Engineer: This site on a peptidase C39-like domain-containing protein from Gammaproteobacteria mixes greasy side chains with amides, hydroxyls and carboxylates. A binder has to cover the former without leaving the latter short of hydrogen bonds.

The target is: MATNYRATKPIQQFDPTSCWAATLEWWARAMGNRVVITQMNLLNVYLSYWDSSNPDTNPNYGTVSRTNLIAIIQDTRWRMDCETMTGANFTCLYVNQKMKRGPLVVGYLKPGLGNHVVSVYGASNTHIACMDPDGAQFRGPLASHFQGGEVIVGIPR

The starting minibinder is: DLLDKKKKKGKKGKMSLKDRKEMFKMFIKLENKYSKKRKKLGGSGLSEDDLDDLNDDIEKVIEEIYERFYPLEGVDEFIENMVKYLKREFQ

Here is the predicted structure of the unmutated complex.
Amino acid sequence: MATNYRATKPIQQFDPTSCWAATLEWWARAMGNRVVITQMNLLNVYLSYWDSSNPDTNPNYGTVSRTNLIAIIQDTRWRMDCETMTGANFTCLYVNQKMKRGPLVVGYLKPGLGNHVVSVYGASNTHIACMDPDGAQFRGPLASHFQGGEVIVGIPR
Amino acid sequence: DLLDKKKKKGKKGKMSLKDRKEMFKMFIKLENKYSKKRKKLGGSGLSEDDLDDLNDDIEKVIEEIYERFYPLEGVDEFIENMVKYLKREFQ
């Protein structure tokens, strides 16, 4: 499928804690409206998953934990597989191998911010293209941007 | 204009996850209501009357949030983010 994912407007996260919800809304739209749900309804649906336990560097209200992000990705509504890996294994080659059905949902340790979630929709030999809900923008950082910590990957079936 | 309201000092603590969830419920009702109205107009945007109604409903929600949760830390930021989101989404 030669889909132009950039035709789907980027989505701004509501606040620092809602990147995962904004990303899932965008991803669902980019997957041809596989699930029709807004960021705010996602926050409500997974309200019990909001973990106010203090992650070291990002004391956000209602941030989801690693375990809860994995559980959200594994919810059958999304029809995604979930993989986890060290950052070194999240390469441009990996992205190209896994994007058979559409964009990935990627949780990672974002330099200068902490735990963050974006949707990855492509890769060159060196750069990885994503929709980043932090500023509602399309970005193309180097693969090393994603590699500072553990990575959680939602892969559409 | 909603950011012009004078905040009281003398903190009572941080907004709990429960408080945040209650505020989101009020916000979600607004988003759902006006998403339905926009859908009826074929997605071209809200009418002038609907925008006026939205602004009125936003003010009512802000008043209720202040009444129930002020001066908890985070309330002003939540309101600011809510208003920015609704303006971007519907205007």

Analyst: Every structure and binding outcome here comes from computation, with nothing measured. Binder helix 2 lies against target M40, L43, L47 and W50, and its R20 pairs with target D15. Helix 4 mainly covers target F14.

Engineer: What does F27→I/I28→T/E31→I do in helix 2?

Analyst: It is predicted to be harmless but no help, so the parent sequence stays. Both new isoleucines keep their predecessors' contact with target M40. T28 trades packing against target M40 and N44 for a hydrogen bond to the latter.

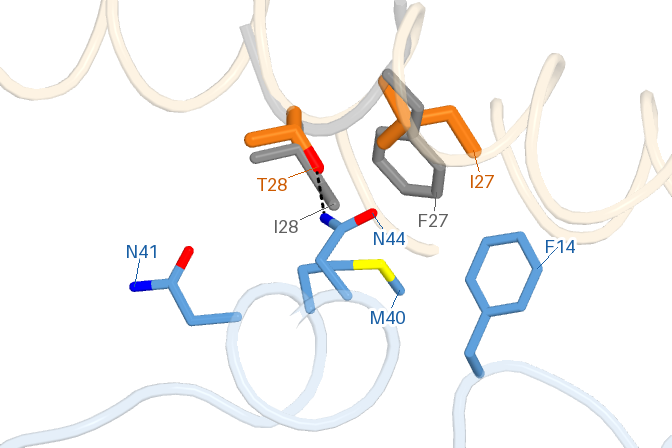
I28→T and F27→I beside target F14, M40 and N44, with old side chains gray, new ones orange and target residues blue. Each close-up shows one of several predicted models, with close polar atoms joined by dashes; the text counts only contacts that most of the models share.

Engineer: And D1→N?

Analyst: The score is essentially level, and the substitution is dropped. Neither residue at this loop position holds a target contact.

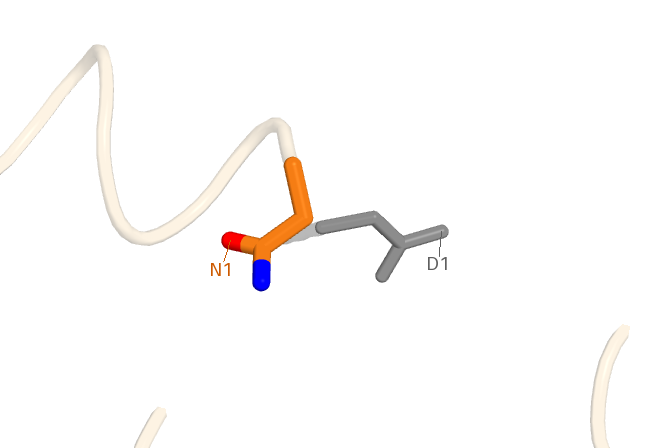
D1→N, with the old binder laid onto the new pose and no target residue nearby.

Engineer: How does V75→S fare?

Analyst: It is predicted to improve binding and joins the parent sequence. This loop position has no lasting target contact before or after. Binder L17 gains contact with target S53, but the link is unexplained.

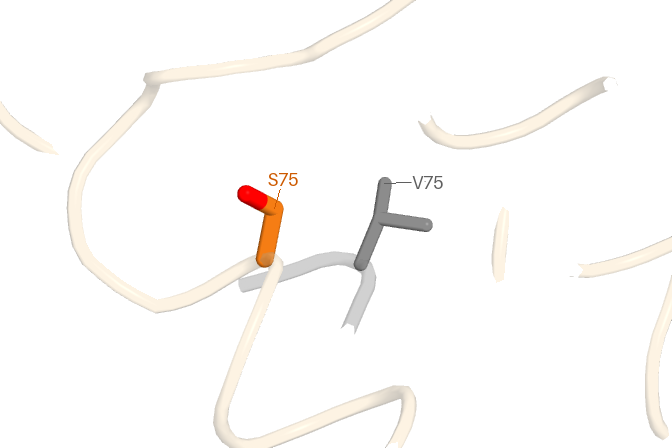
V75→S, with no target residue close enough to draw.

Engineer: What about F24→Y in helix 2?

Analyst: It is predicted to impair binding and is rejected. F24 sits among target M40, L43, N44 and W50, whereas the variant has no reliable placement. The added hydroxyl may be costly to bury in this largely nonpolar patch.

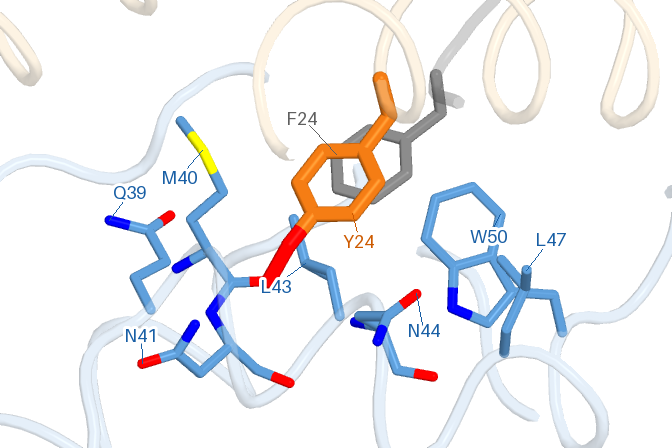
F24→Y among target M40, L43, N44 and W50.

Engineer: And L17→A/N32→F, in the same helix?

Analyst: That variant is far inferior by the score and is discarded. L17 rests against target W50, D51 and S53, while N32 grazes target N41. The variant's pose is uncertain. Alanine may leave the tryptophan less covered, though either substitution could be responsible.

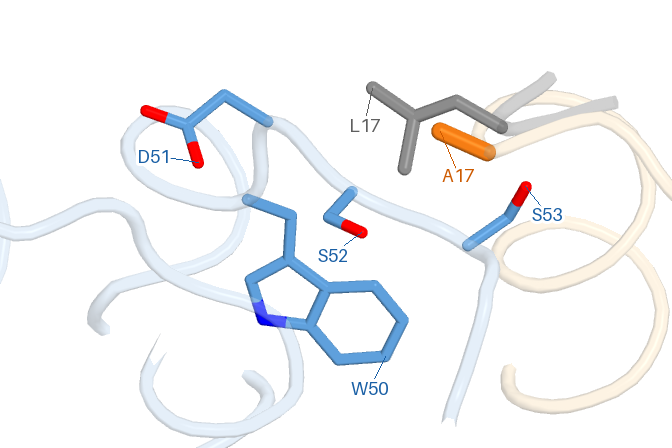
L17→A laid onto the earlier pose, beside target W50, D51 and S53.

Engineer: What comes of K25→R/I28→Y?

Analyst: The pair is predicted to boost binding, and both carry forward. In helix 2, R25 leans on target L47, which the lysine only brushed. Y28 keeps isoleucine's contact with target M40, adds target N44 and hydrogen-bonds to target N41. A ring with a hydroxyl plausibly suits this mixed surface, but its share of the gain is unknown.

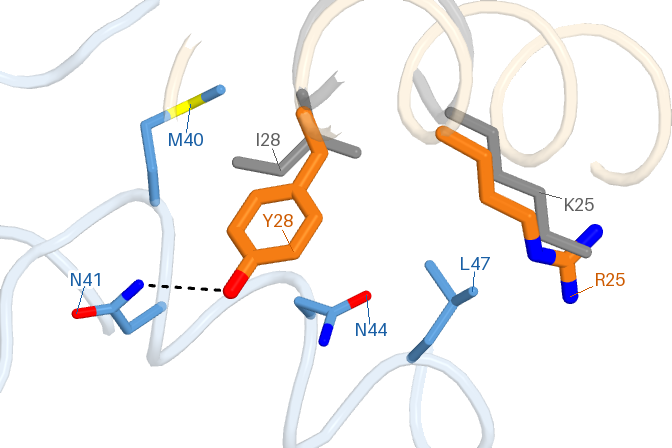
I28→Y and K25→R with target M40, N41, N44 and L47.

Engineer: What about F24→V/E77→K?

Analyst: It is inferior by the score, so the parent sequence stands. V24 keeps target L43, N44 and W50 but loses target M40 and L47. In helix 4, K77 skims target F14, where glutamate had no stable contact. Binder Y28 also loses its hydrogen bond. The cost cannot be assigned to one substitution.

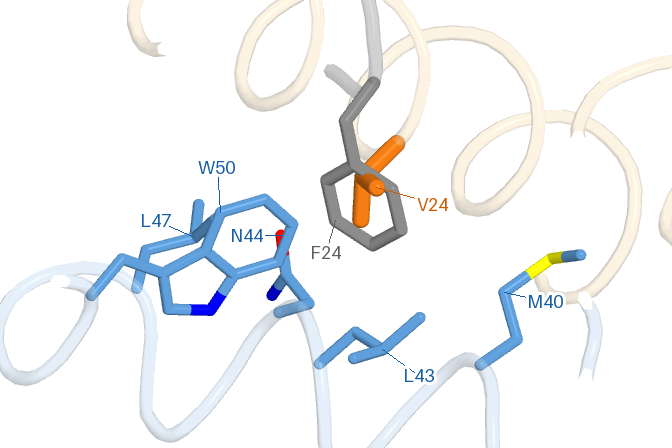
F24→V beside target M40, L43, L47 and W50.

Engineer: And K21→M/F24→L/R25→V?

Analyst: This is predicted to diminish binding sharply and is not kept. No dependable pose emerges. In the parent sequence all three touch target L47, and K21 hydrogen-bonds to its backbone. Methionine's side chain cannot donate that bond, which may contribute.

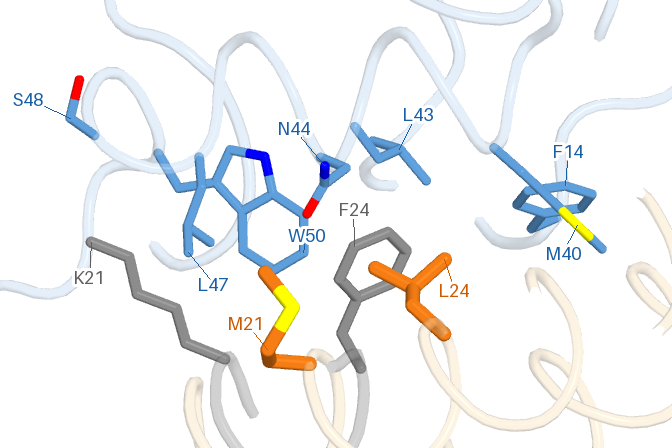
F24→L and K21→M near target L43, L47 and W50.

Engineer: How does F24→V/L54→F/M82→F do?

Analyst: It is far superior by the score and becomes the parent sequence. V24 gives up target M40 but retains target L43, N44, L47 and W50. In helix 4, F82 meets target F14 and M40 as methionine did, perhaps more snugly with its rigid ring. Binder position 54, in helix 3, stays off the interface. Binder F27 gains target M40 and E31 hydrogen-bonds to target T38, while Y28 loses target M40 and its bond to target N41. No single substitution can take the credit.

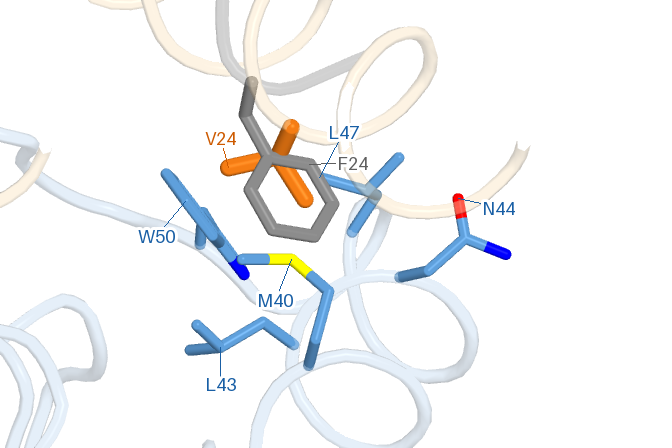
F24→V with target L43, N44, L47 and W50.

Engineer: What about K21→M/F82→S/Y85→F?

Analyst: It is predicted to be very harmful and is dropped. M21 still lies against target L47 and W50 but loses the backbone bond. S82 hardly reaches target F14 and M40, although F85 extends from target F14 to target T38 and M40. Binder R20 also loses hydrogen bonds. The added packing apparently cannot cover these losses.

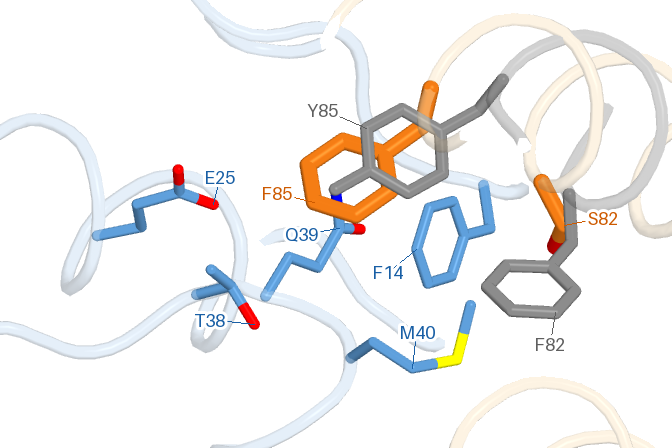
Y85→F and F82→S near target F14, T38 and M40.

Engineer: And E48→Q in binder helix 3?

Analyst: It is predicted to impair binding greatly and is rejected. Neither residue has a persistent target contact, so the contacts do not explain this.

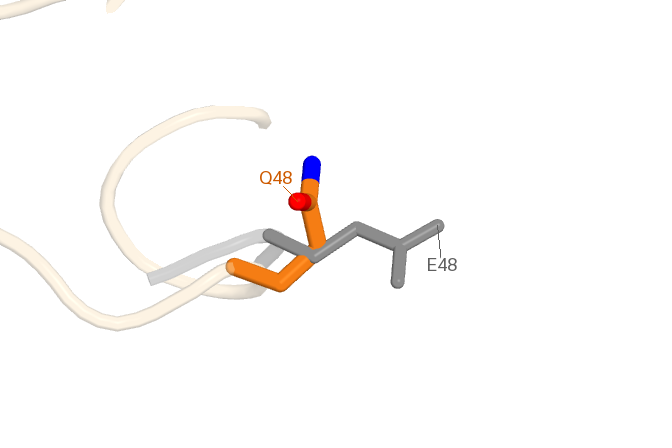
E48→Q, with no target residue in drawing range.

Engineer: What does K14→R/N81→F/F82→L give?

Analyst: A variant far inferior by the score, which is set aside. Its placement is unreliable. In the parent sequence, binder loop residue K14 grazes target N54, N81 hydrogen-bonds to the backbone of target F14, and F82 touches target F14 and M40. Losing the amide and the neighboring ring may loosen helix 4's hold.

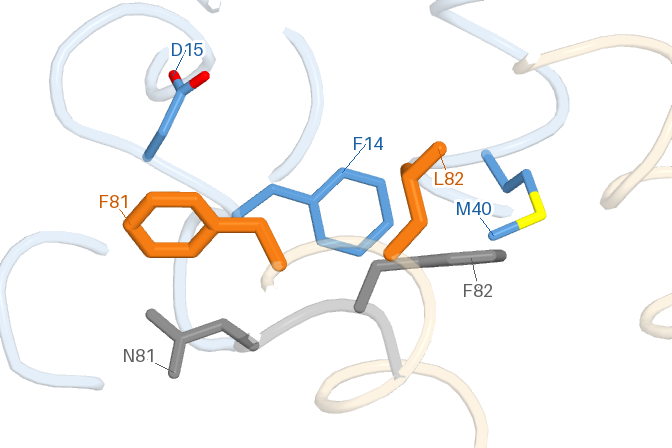
N81→F and F82→L beside target F14, D15 and M40.

Engineer: How about R20→Q/E31→T/G74→P?

Analyst: These are predicted to diminish binding severely, and none is kept. There is no trustworthy pose. R20 forms a salt bridge with target D15 and hydrogen bonds with target T17 and the target S53 backbone, and neutral glutamine cannot supply that charge. Threonine may fall short of E31's partner, target T38, and proline may strain the binder loop beside target D15 and P55.

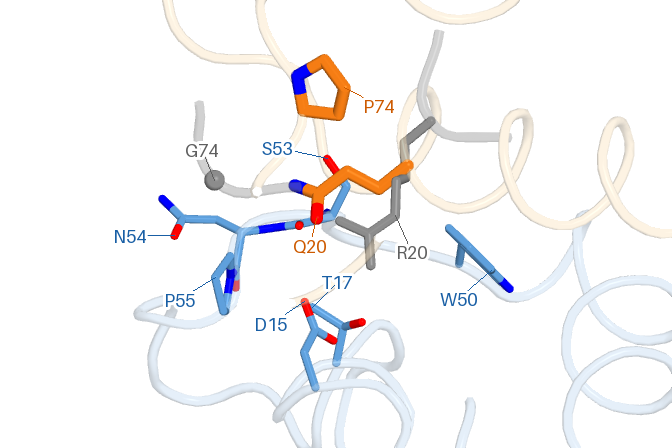
R20→Q and G74→P laid onto the earlier pose, near target D15, T17, S53 and P55.

Engineer: And F27→I/F78→Y/F82→W?

Analyst: By the score it is much inferior, leaving the parent sequence unchanged. I27 and W82 keep the old partners. In helix 4, however, F78 touches target F14, D15, M40 and L43, while Y78 retains only the aspartate. The hydroxyl or the bulkier tryptophan nearby may push that ring off the hydrophobic patch.

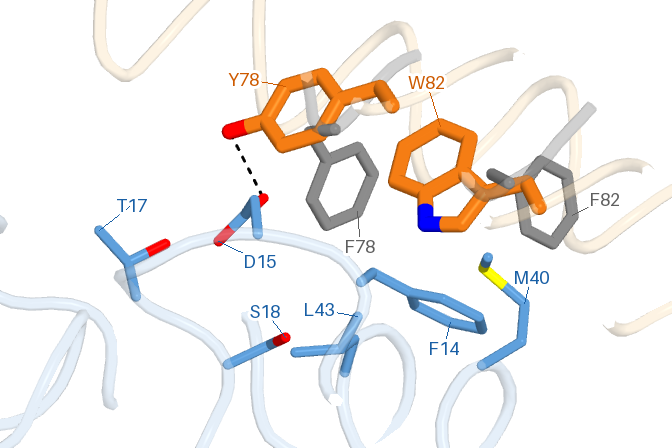
F78→Y and F82→W with target F14, D15, M40 and L43.

Engineer: What about R88→E in helix 4?

Analyst: The charge reversal is predicted to be harmful and is dropped. Neither side chain steadily touches the target here, so the contacts offer no reason.

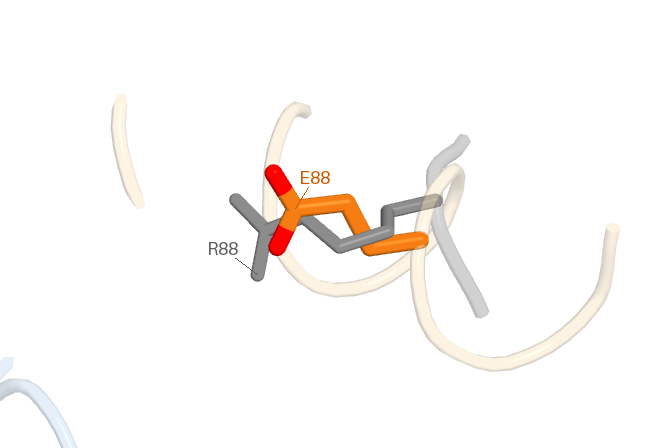
R88→E, with no target residue near enough to show.

Engineer: And R20→K/R88→E?

Analyst: Together they are predicted to impair binding greatly and are rejected. K20 keeps the links to target D15, T17 and W50 but loses target S53, and binder E31 loses its bond to target T38. Since R88→E alone costs less, lysine probably adds harm, perhaps because it bridges fewer partners than arginine's broad guanidinium.

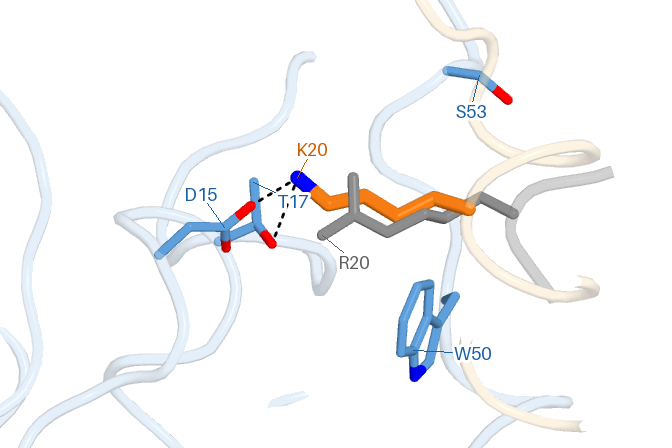
R20→K among target D15, T17, W50 and S53.

Engineer: What happens with L17→I/K21→R/R25→A?

Analyst: It is far inferior by the score and is not adopted. The variant cannot be placed with confidence. In the parent sequence, these helix 2 residues cover target L47, W50, S52 and S53. Altered branching, a bulkier cation or a shortened side chain could each disturb that fit.

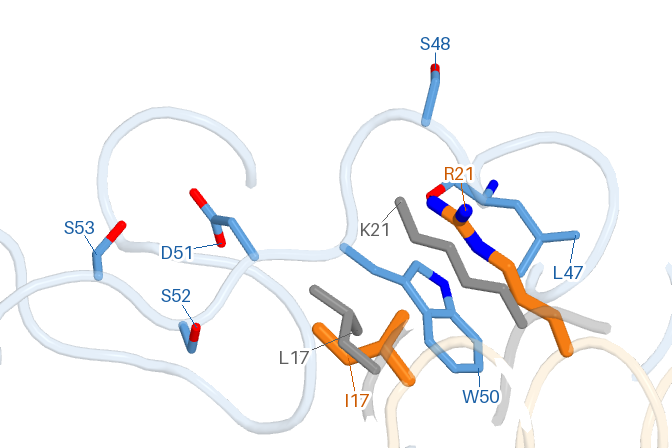
L17→I and K21→R near target L47, W50, S52 and S53.

Engineer: Which design is best overall?

Analyst: The one carrying F24→V/K25→R/I28→Y/L54→F/V75→S/M82→F. It is far superior to the start by the score, and its predicted interface is confident.

Its sequence is: DLLDKKKKKGKKGKMSLKDRKEMVRMFYKLENKYSKKRKKLGGSGLSEDDLDDFNDDIEKVIEEIYERFYPLEGSDEFIENFVKYLKREFQ

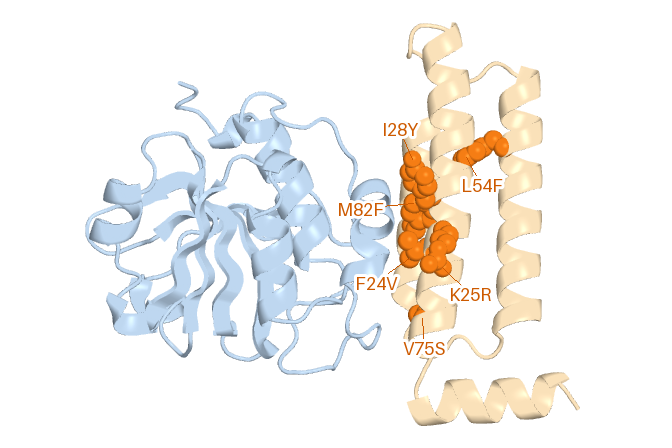
The final complex, with the target pale blue, the binder pale orange and side chains that differ from the start as orange spheres.

Engineer: So what does this target want from a binder?

Analyst: The predictions favor a hydrophobic center with polar anchors around it. Binder F27, F78, F82 and Y85 cover the patch formed by target F14 and M40. Binder L17, V24 and R25 cover the region of target L47 and W50, although valine is favored only in company with binder F54 and F82. Binder Y28 lies against target N41 and N44.

For anchors, they favor arginine at binder position 20, joining target D15, T17 and S53. Binder K21 and N81 bond to the target backbone, and E31 to target T38.

They disfavor tyrosine at binder position 24, and combinations that remove those anchors or replace F78 or F82. They also favor keeping binder E48 and R88, so a position without target contacts is not necessarily free to change.